# Substitutions in a nanobody directed at a DUF596 protein

A surface that mixes carboxylates with aromatic and aliphatic side chains poses a double problem: a binder must compensate the charges it covers while fitting the nonpolar groups beside them. The DUF596 domain-containing protein from Gluconobacter presents such a surface to the nanobody (VHH) examined here. None of these binders has been made or assayed, and all structures and binding effects are computed.

Target sequence: MPAFTDAQVRNWIEYGGDDLYLFYSTVTDESFPELDPHEKRELFLEVLEYCLQKRYLLLKAHPEFVAYKYSTMRPGEKGNPKQPHTPKEFVEYFRISWPDPAQSKDYDIDVVINLEMGGRMWWAIDGNEPTEWFNDYPENFQWPRKNNPG

Starting nanobody: EVQLVESGGGLVEAGGSLRLSCVASGLTVSRYSLAWFRQVPGQEREFVSHIRRGKDLTYYADSVKGRFTISRDNAKNAMYLQMNELKPDDTAVYYCAAVRGGYLGRDLEEAYTFWGQGTQVTVSS

Predicted starting complex, target first:
């Protein structure tokens, strides 16, 4: 698994911006094209967890996506799925639903859909506020609370 | 101020070709998903084509697949629609549209934030 630096992560955030799939592609396909799909998934999830822990990235899980993902739960699982609230929970949430390259007819499309359904995201480079490209959010949108990391 | 300006429409005979352009100001096309829609008066606006922000993943309505090609030129801050093998049924006002969203909702008119004023395409038999 290739190592990454804080400087690389900050550069990827600056380029990959406000879109989880673009961020995935920048971190993996463009930076480490030699990795196989499993390695790319795990690298991305490691970088994503780092960003969430550093509060470089803030995510809000899409309510319909949470319900959709748990309608496809593993056999034997029951009850209402929990909204992810910690970086580790978010990463596991994406890992569980990640498309299988051996079973996918168009793996790139399936990855796009998985990441788009994962929720709305924004980057907080200094860890405090969304960047200017979050202007597409409704006026009454509130940042997730700092004090509930999980 | 965001503006999307379509051009390249006109009158063409069936079997002919046209290339529509959509030039943007106030936004950077590389950061937006872009689409073409079309409308015949008295009918609902119809999805034509989409190009996703980022990897340029494209999608087409079945009625135009294989005949139309969407593309993006980031240097010119523009999007294009190459229309080949035109049919009278392609006659419509064509609109370009932009949104910061992704591939989901690509064919839904209500997903798009910014719209152009439209350019008329008329295909004679």
């Amino acid at each position: 698994m290739p190592a990454f630096t804080d400087a690389q992560v900050r550069n990827w955030i600056e380029y990959g911006g406000d879109d989880l799939y673009l961020f995935y592609s920048t971190v993996t396909d463009e930076s480490f094209p030699e990795l196989d799909p499993h390695e790319k998934r795990e690298l991305f999830l490691e970088v994503l967890e780092y960003c969430l822990q550093k509060r470089y990235l803030l995510l809000k899980a899409h309510p319909e996506f949470v319900a959709y993902k748990y309608s496809t739960m593993r056999p034997g699982e029951k009850g209402n799925p929990k909204q992810p609230h910690t970086p580790k929970e978010f990463v596991e949430y994406f890992r569980i639903s990640w498309p299988d390259p051996a079973q996918s007819k168009d793996y790139d499309i399936d990855v796009v859909i998985n990441l788009e359904m994962g929720g709305r995201m924004w980057w907080a480079i200094d860890g405090n506020e969304p960047t200017e490209w979050f202007n597409d959010y409704p006026e009454n949108f509130q940042w997730p609370r700092k004090n509930n990391p999980g | 101020e965001v503006q999307l300006v379509e051009s390249g429409g006109g009158l063409v005979e069936a079997g002919g070709s046209l290339r529509l352009s959509c030039v943007a100001s106030g936004l950077t096309v590389s950061r937006y998903s872009l689409a073409w829609f079309r409308q015949v008066p008295g009918q609902e606006r119809e999805f034509v084509s989409h190009i996703r922000r980022g990897k340029d993943l494209t999608y087409y309505a079945d009625s135009v697949k294989g005949r139309f090609t969407i593309s993006r030129d980031n240097a010119k801050n523009a999007m294009y629609l190459q229309m080949n093998e035109l049919k009278p049924d392609d006659t419509a006002v064509y609109y370009c549209a932009a949104v910061r969203g992704g591939y989901l909702g690509r064919d839904l008119e209500e997903a798009y934030t910014f719209w152009g004023q439209g350019t008329q395409v008329t295909v004679s038999s």

Numbering is sequential along each chain rather than by an antibody scheme. Each trial modifies the best design so far, called the parent. Substituted residues always belong to the binder, and their contact partners to the target.

## Trial 1: R53->T + Y103->L

R53 in CDR2 forms a salt bridge with target D18, while Y103 in CDR3 hydrogen-bonds to E116 through its backbone. For this variant, the predicted strength of binding shrinks. No reliable pose emerges. Threonine cannot keep the salt bridge, but the loss of the tyrosine ring may also contribute.

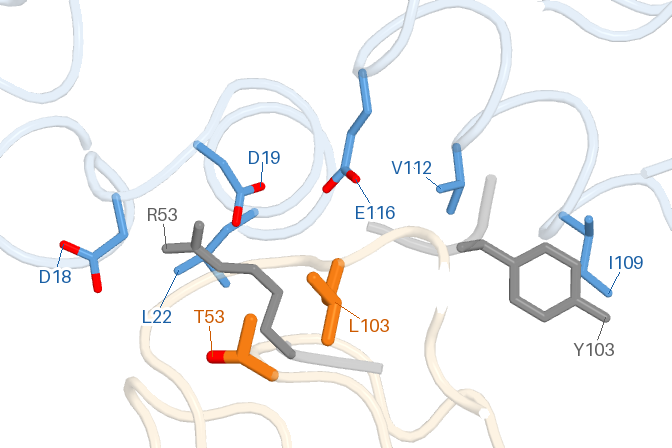
R53->T + Y103->L near target D18, D19 and E116, with old side chains in gray, new ones in orange and target residues in blue. The close-ups each come from a single predicted structure, whose polar contacts are dashed; some don't hold up in repeat predictions, and the text doesn't count them.

## Trial 2: R52->S + R53->S

R52 pairs with target D19 and E116 and rests against Y21 and V112, while R53 pairs with D18. For binding to the target, the double substitution is predicted to be strongly detrimental. The binder cannot be placed with confidence, probably because short, neutral serines leave these carboxylates uncompensated.

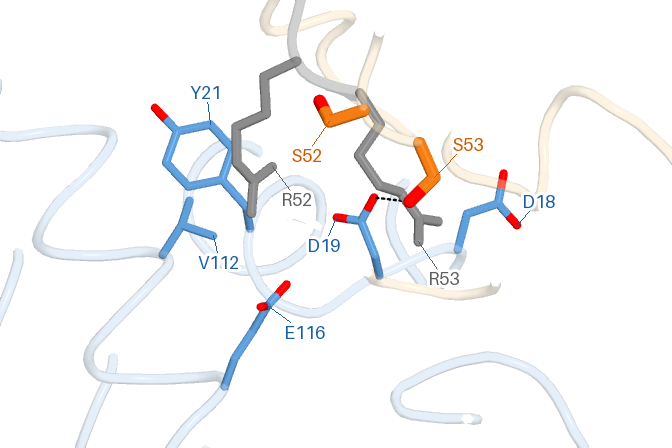
R52->S + R53->S beside target D18, D19, Y21 and E116.

## Trial 3: R53->K + K55->Y

R53 bridges to target D18; K55, also in CDR2, bridges to D29 and D108 and both hydrogen-bonds to and lies against Y21. Under these substitutions, the computed affinity moves upward, and the variant becomes the parent.

K53 only grazes D18, D19, F134 and N135, and Y55 keeps just the packing with Y21. In CDR3, however, binder V99 and A111 now meet target Y137, as does the L104 backbone through a hydrogen bond. Better seating of this loop may outweigh the lost salt bridges, though neither substitution can be credited alone.

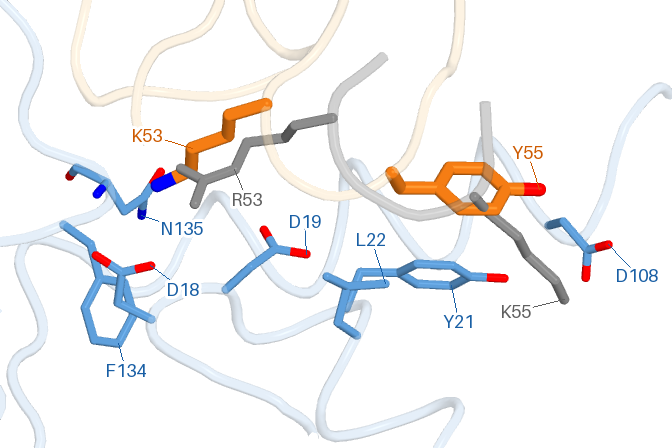
R53->K + K55->Y among target D18, D19, Y21 and D108.

## Trial 4: L108->D

Binder L108 in CDR3 makes only marginal contact with target F141. Incorporating aspartate is expected to reduce affinity sharply. The model finds no dependable pose. Added negative charge may be unwelcome near an acidic target, or the leucine may support the loop.

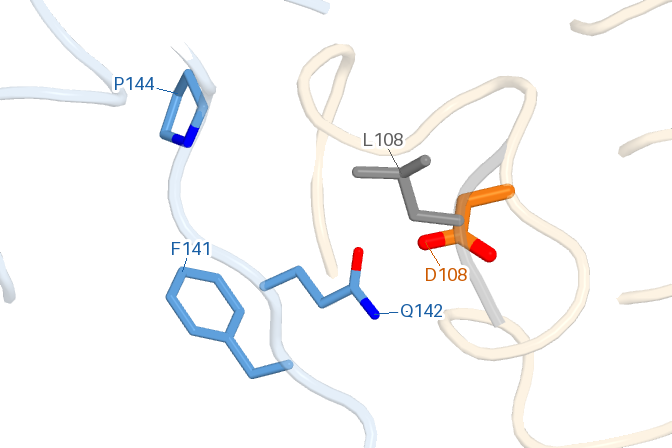
L108->D near target F141, Q142 and P144.

## Trial 5: R52->D

R52 bridges target D19 and E116 and lies against V112. Relative to the parent, R52->D greatly weakens the predicted association. No credible complex results, plausibly because charge reversal turns attraction to these carboxylates into repulsion.

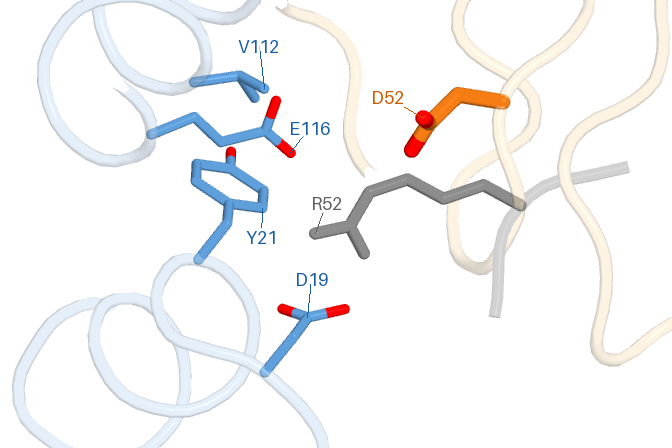
R52->D with target D19, V112 and E116.

## Trial 6: L104->F

L104 in CDR3 nestles against target E116, M117, W143 and P144, and its backbone hydrogen-bonds to E116 and Y137. For the L104->F variant, the modelled strength of binding shrinks markedly. The ring additionally reaches I113 and F141, but the hydrogen bond to Y137 disappears. Its bulk may displace the backbone at a cost that extra packing cannot repay.

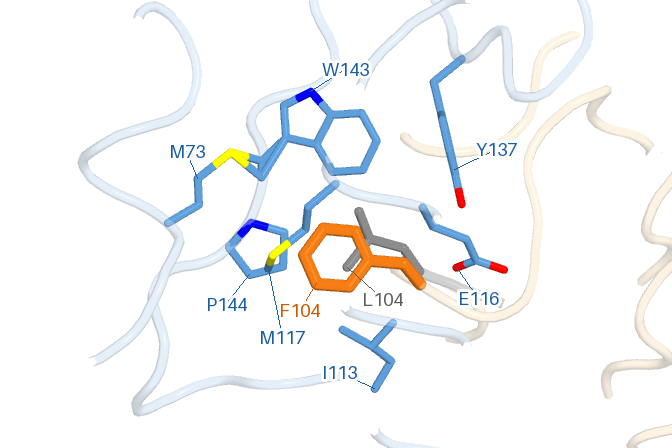
L104->F among target I113, M117, Y137 and W143.

## Trial 7: K53->Y

K53 sits loosely beside target D18, D19, F134 and N135. For binding, K53->Y is computed to be highly detrimental. The pose becomes uncertain, suggesting that a positive charge helps near these aspartates even without close pairing, or that the ring does not fit.

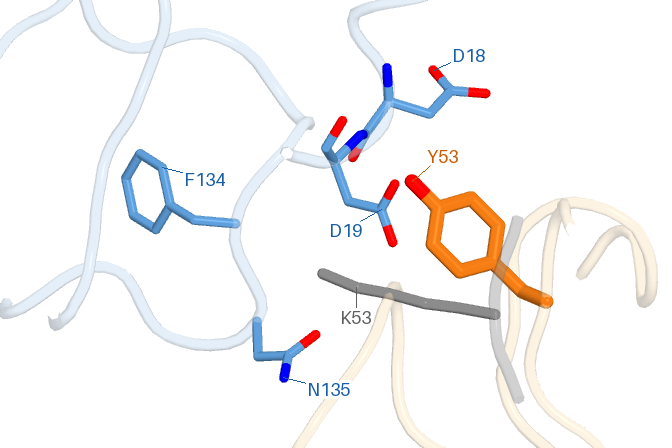
K53->Y beside target D18, D19, F134 and N135.

## Trial 8: L104->N + E110->Q

L104 occupies the pocket by target M117 and W143, while E110, also in CDR3, leans on F141. Under this pair, the predicted affinity moves steeply downward, and no trustworthy pose remains. A polar amide probably suits the largely nonpolar pocket poorly, although the effect of E110->Q cannot be separated.

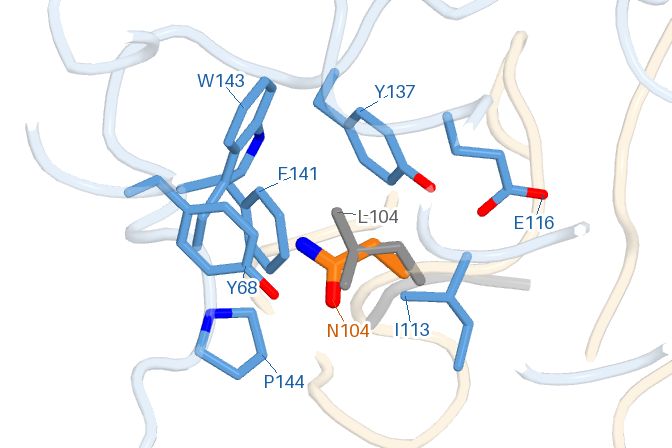
L104->N, with the variant laid onto the earlier design's pose, near target I113, F141 and W143.

## Trial 9: Y32->A + G54->P

Y32 in CDR1 hydrogen-bonds to target E132, and G54 in CDR2 brushes L22. Incorporating both substitutions is predicted to reduce affinity severely. The binder's placement is unresolved. Alanine removes the hydroxyl and proline restricts the backbone, so either could be responsible.

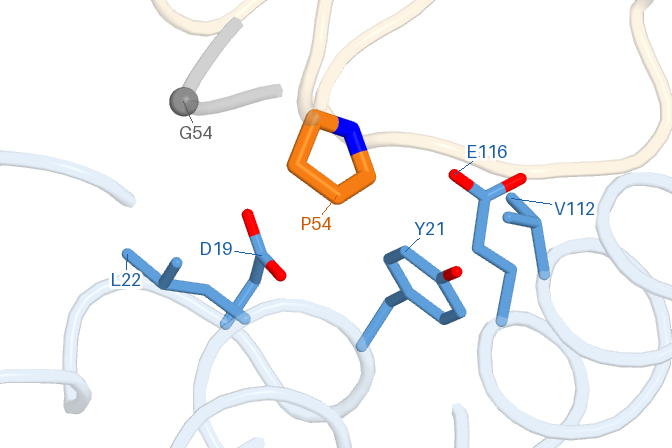
G54->P near target D19, Y21 and L22.

## Trial 10: L104->I + T113->S

L104 fills the pocket by target M117, W143 and P144, while binder T113 in CDR3 skims D136 and P138. Relative to the parent, the pair strengthens the modelled association, and both substitutions are carried forward.

I104 extends the packing to target I113 and F141, as phenylalanine does, yet preserves the backbone hydrogen bonds to E116 and Y137. S113 remains peripheral. The fit of the compact, branched isoleucine is the likelier explanation, but no variant isolates it.

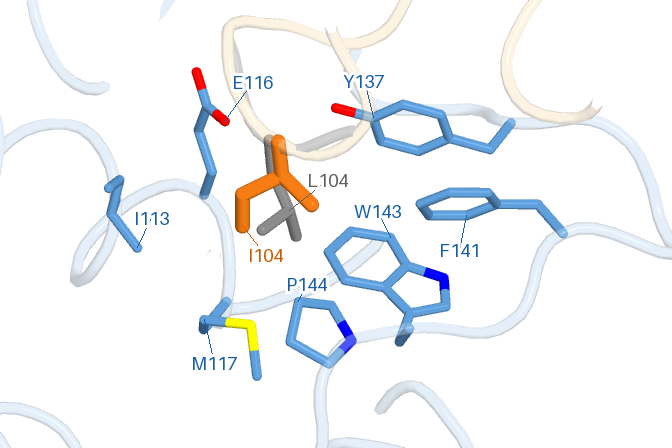
L104->I among target I113, M117, Y137, F141 and W143.

## Trial 11: R31->N + R52->S

R31 in CDR1 forms a salt bridge with target D18, and R52 does so with D19 and E116. For this variant, the expected strength of binding shrinks drastically. No convincing pose is found, as with every replacement of R52 so far. Lost charge pairing is the probable cause, with the share due to R31 unknown.

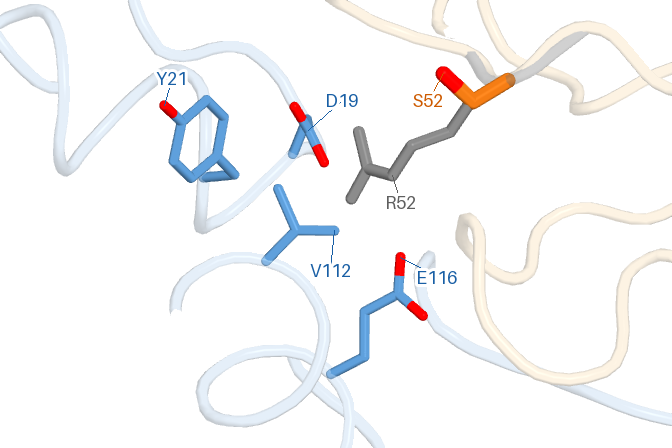
R52->S, with the variant superposed on the earlier design's pose, beside target D19 and E116.

## Trial 12: R106->W

R106 in CDR3 has only a glancing contact with target G150. For binding, R106->W is predicted to be very detrimental. The complex is no longer well defined, a result that so slight a contact does not explain.

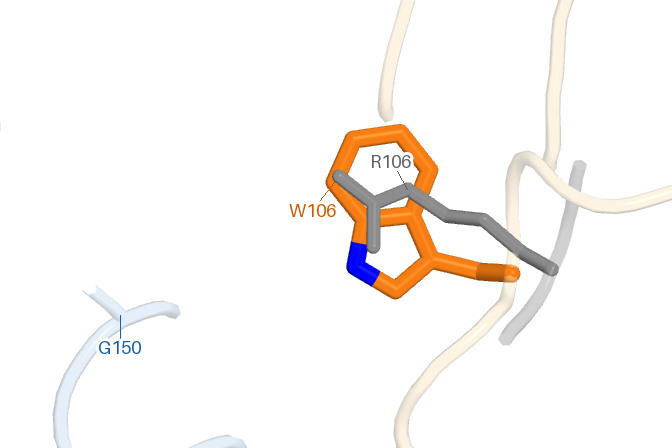
R106->W near target G150.

## Trial 13: L108->N

Binder L108 lies at the fringe of target F141. Under L108->N, the computed affinity moves far downward. Asparagine still grazes F141 and binder K53 gains packing with D19, but binder R31, Y32 and V99 lose their respective contacts with D18, E132 and Y137. Since a neutral amide suffers as aspartate does, charge is probably not the whole explanation; leucine may help hold CDR3 in shape.

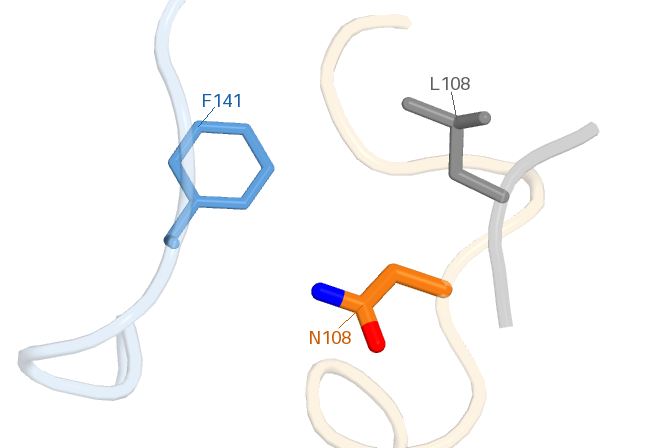
L108->N beside target F141.

## Trial 14: K53->V + R100->G

K53 now hydrogen-bonds to the backbone of target D18. R100 in CDR3 bridges D18 and E132 and lies along E132, F134 and D136. Incorporating these substitutions is expected to reduce affinity greatly. No reliable placement survives, plausibly because both remove positive charge facing D18 and glycine also forfeits the arginine's packing.

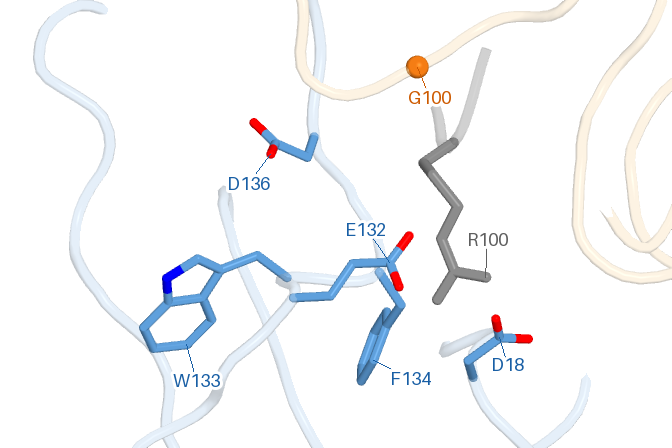
R100->G, with the variant laid onto the earlier design's pose, near target D18, E132, F134 and D136.

## Trial 15: R100->H + G101->W

R100 pairs with target D18 and E132, while neighbouring G101 passes lightly over N135, D136 and Y137. Relative to the parent, the combination weakens the predicted association substantially and leaves the pose in doubt. Histidine is shorter and mostly uncharged, and tryptophan may crowd the target loop; their contributions are not separable.

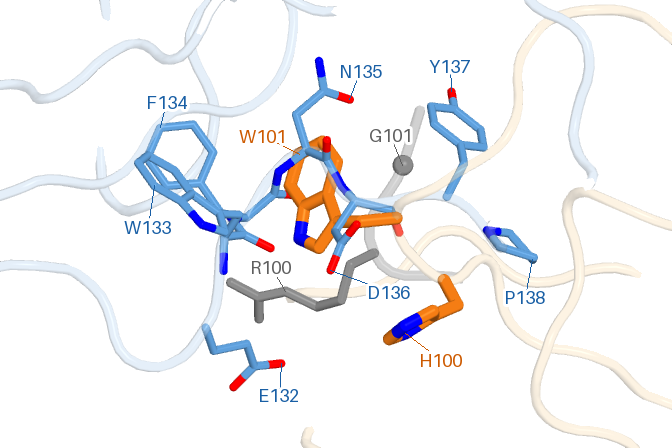
R100->H + G101->W, with the variant overlaid on the earlier design's pose, along target E132 to P138.

## Trial 16: G54->K + S113->G

G54 scarcely meets target D19, and binder S113 scarcely meets D136 and P138. For this variant, the modelled strength of binding shrinks sharply, with no secure pose. These faint contacts explain little. CDR2 may need glycine's flexibility, but both replacements of G54 come with another substitution.

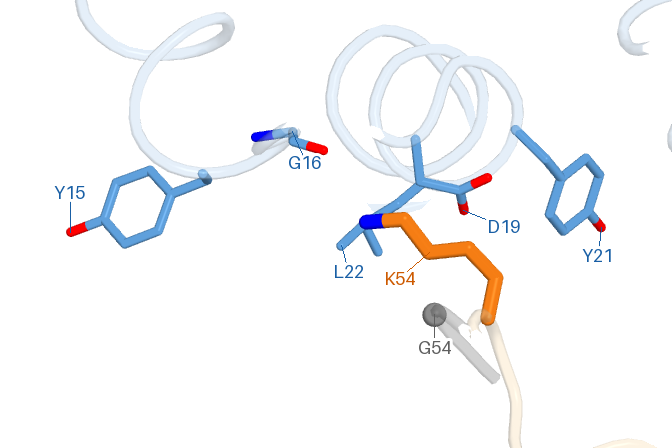
G54->K, with the variant placed on the earlier design's pose, near target D19, Y21 and L22.

## Trial 17: Y55->F

Y55 rests against target Y21. For binding, Y55->F is predicted to be beneficial, and the variant becomes the parent. F55 keeps Y21 and also engages L22. The tyrosine hydroxyl has no hydrogen-bond partner on the target, so removing it probably lets the ring settle against this nonpolar patch.

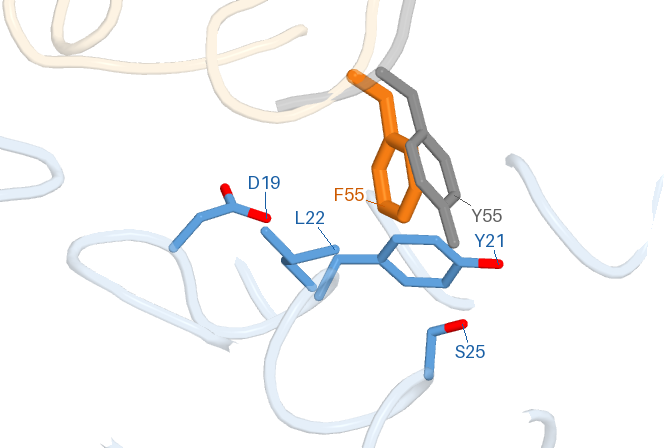
Y55->F beside target Y21 and L22.

## Trial 18: I104->Y

I104 contacts target I113, E116, M117, F141, W143 and P144, with backbone hydrogen bonds to E116 and Y137. Under I104->Y, the predicted affinity moves far downward. The model cannot settle on a pose. Together with the phenylalanine result, this suggests that the pocket accommodates aromatic rings poorly.

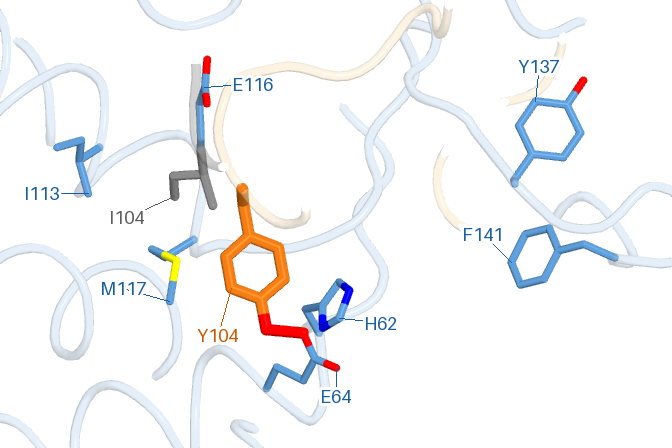
I104->Y among target I113, E116, M117, Y137 and F141.

## The resulting design and the preferences of the site

The best design is that of trial 17, which differs from the start by R53->K + K55->F + L104->I + T113->S. It is predicted to bind far better, with a confidently modelled interface.

Final nanobody: EVQLVESGGGLVEAGGSLRLSCVASGLTVSRYSLAWFRQVPGQEREFVSHIRKGFDLTYYADSVKGRFTISRDNAKNAMYLQMNELKPDDTAVYYCAAVRGGYIGRDLEEAYSFWGQGTQVTVSS

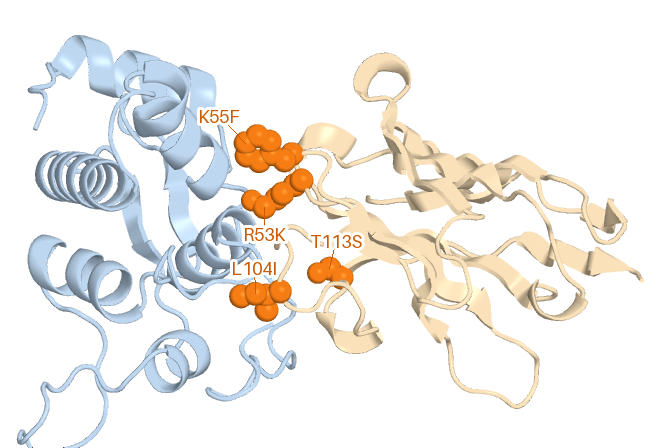
The whole final complex, with the target in pale blue, the binder in pale orange and side chains that differ from the start as orange spheres.

The predictions favor long, positively charged side chains against the target's carboxylates: binder R52 at D19 and E116, R31 and R100 at D18, R100 also at E132, and K53 at D19. Binder Y32 adds a hydrogen bond to E132. The evidence is most direct for positions 52 and 53, since the others change only in pairs.

On the nonpolar surfaces, they favor phenylalanine at binder position 55 against target Y21 and L22, and a branched aliphatic residue at 104 in the pocket of target I113, M117, F141, W143 and P144. Binder L57 and Y103 cover target I109, while V99, A111 and the CDR3 backbone hold target Y137.

The predictions disfavor removing or reversing the positive charges at these carboxylates, placing an aromatic ring at binder position 53 or 104, and making position 108 polar. Binder R106, and less certainly G54 and G101, also appear best retained: a residue with little direct contact is not necessarily free to change.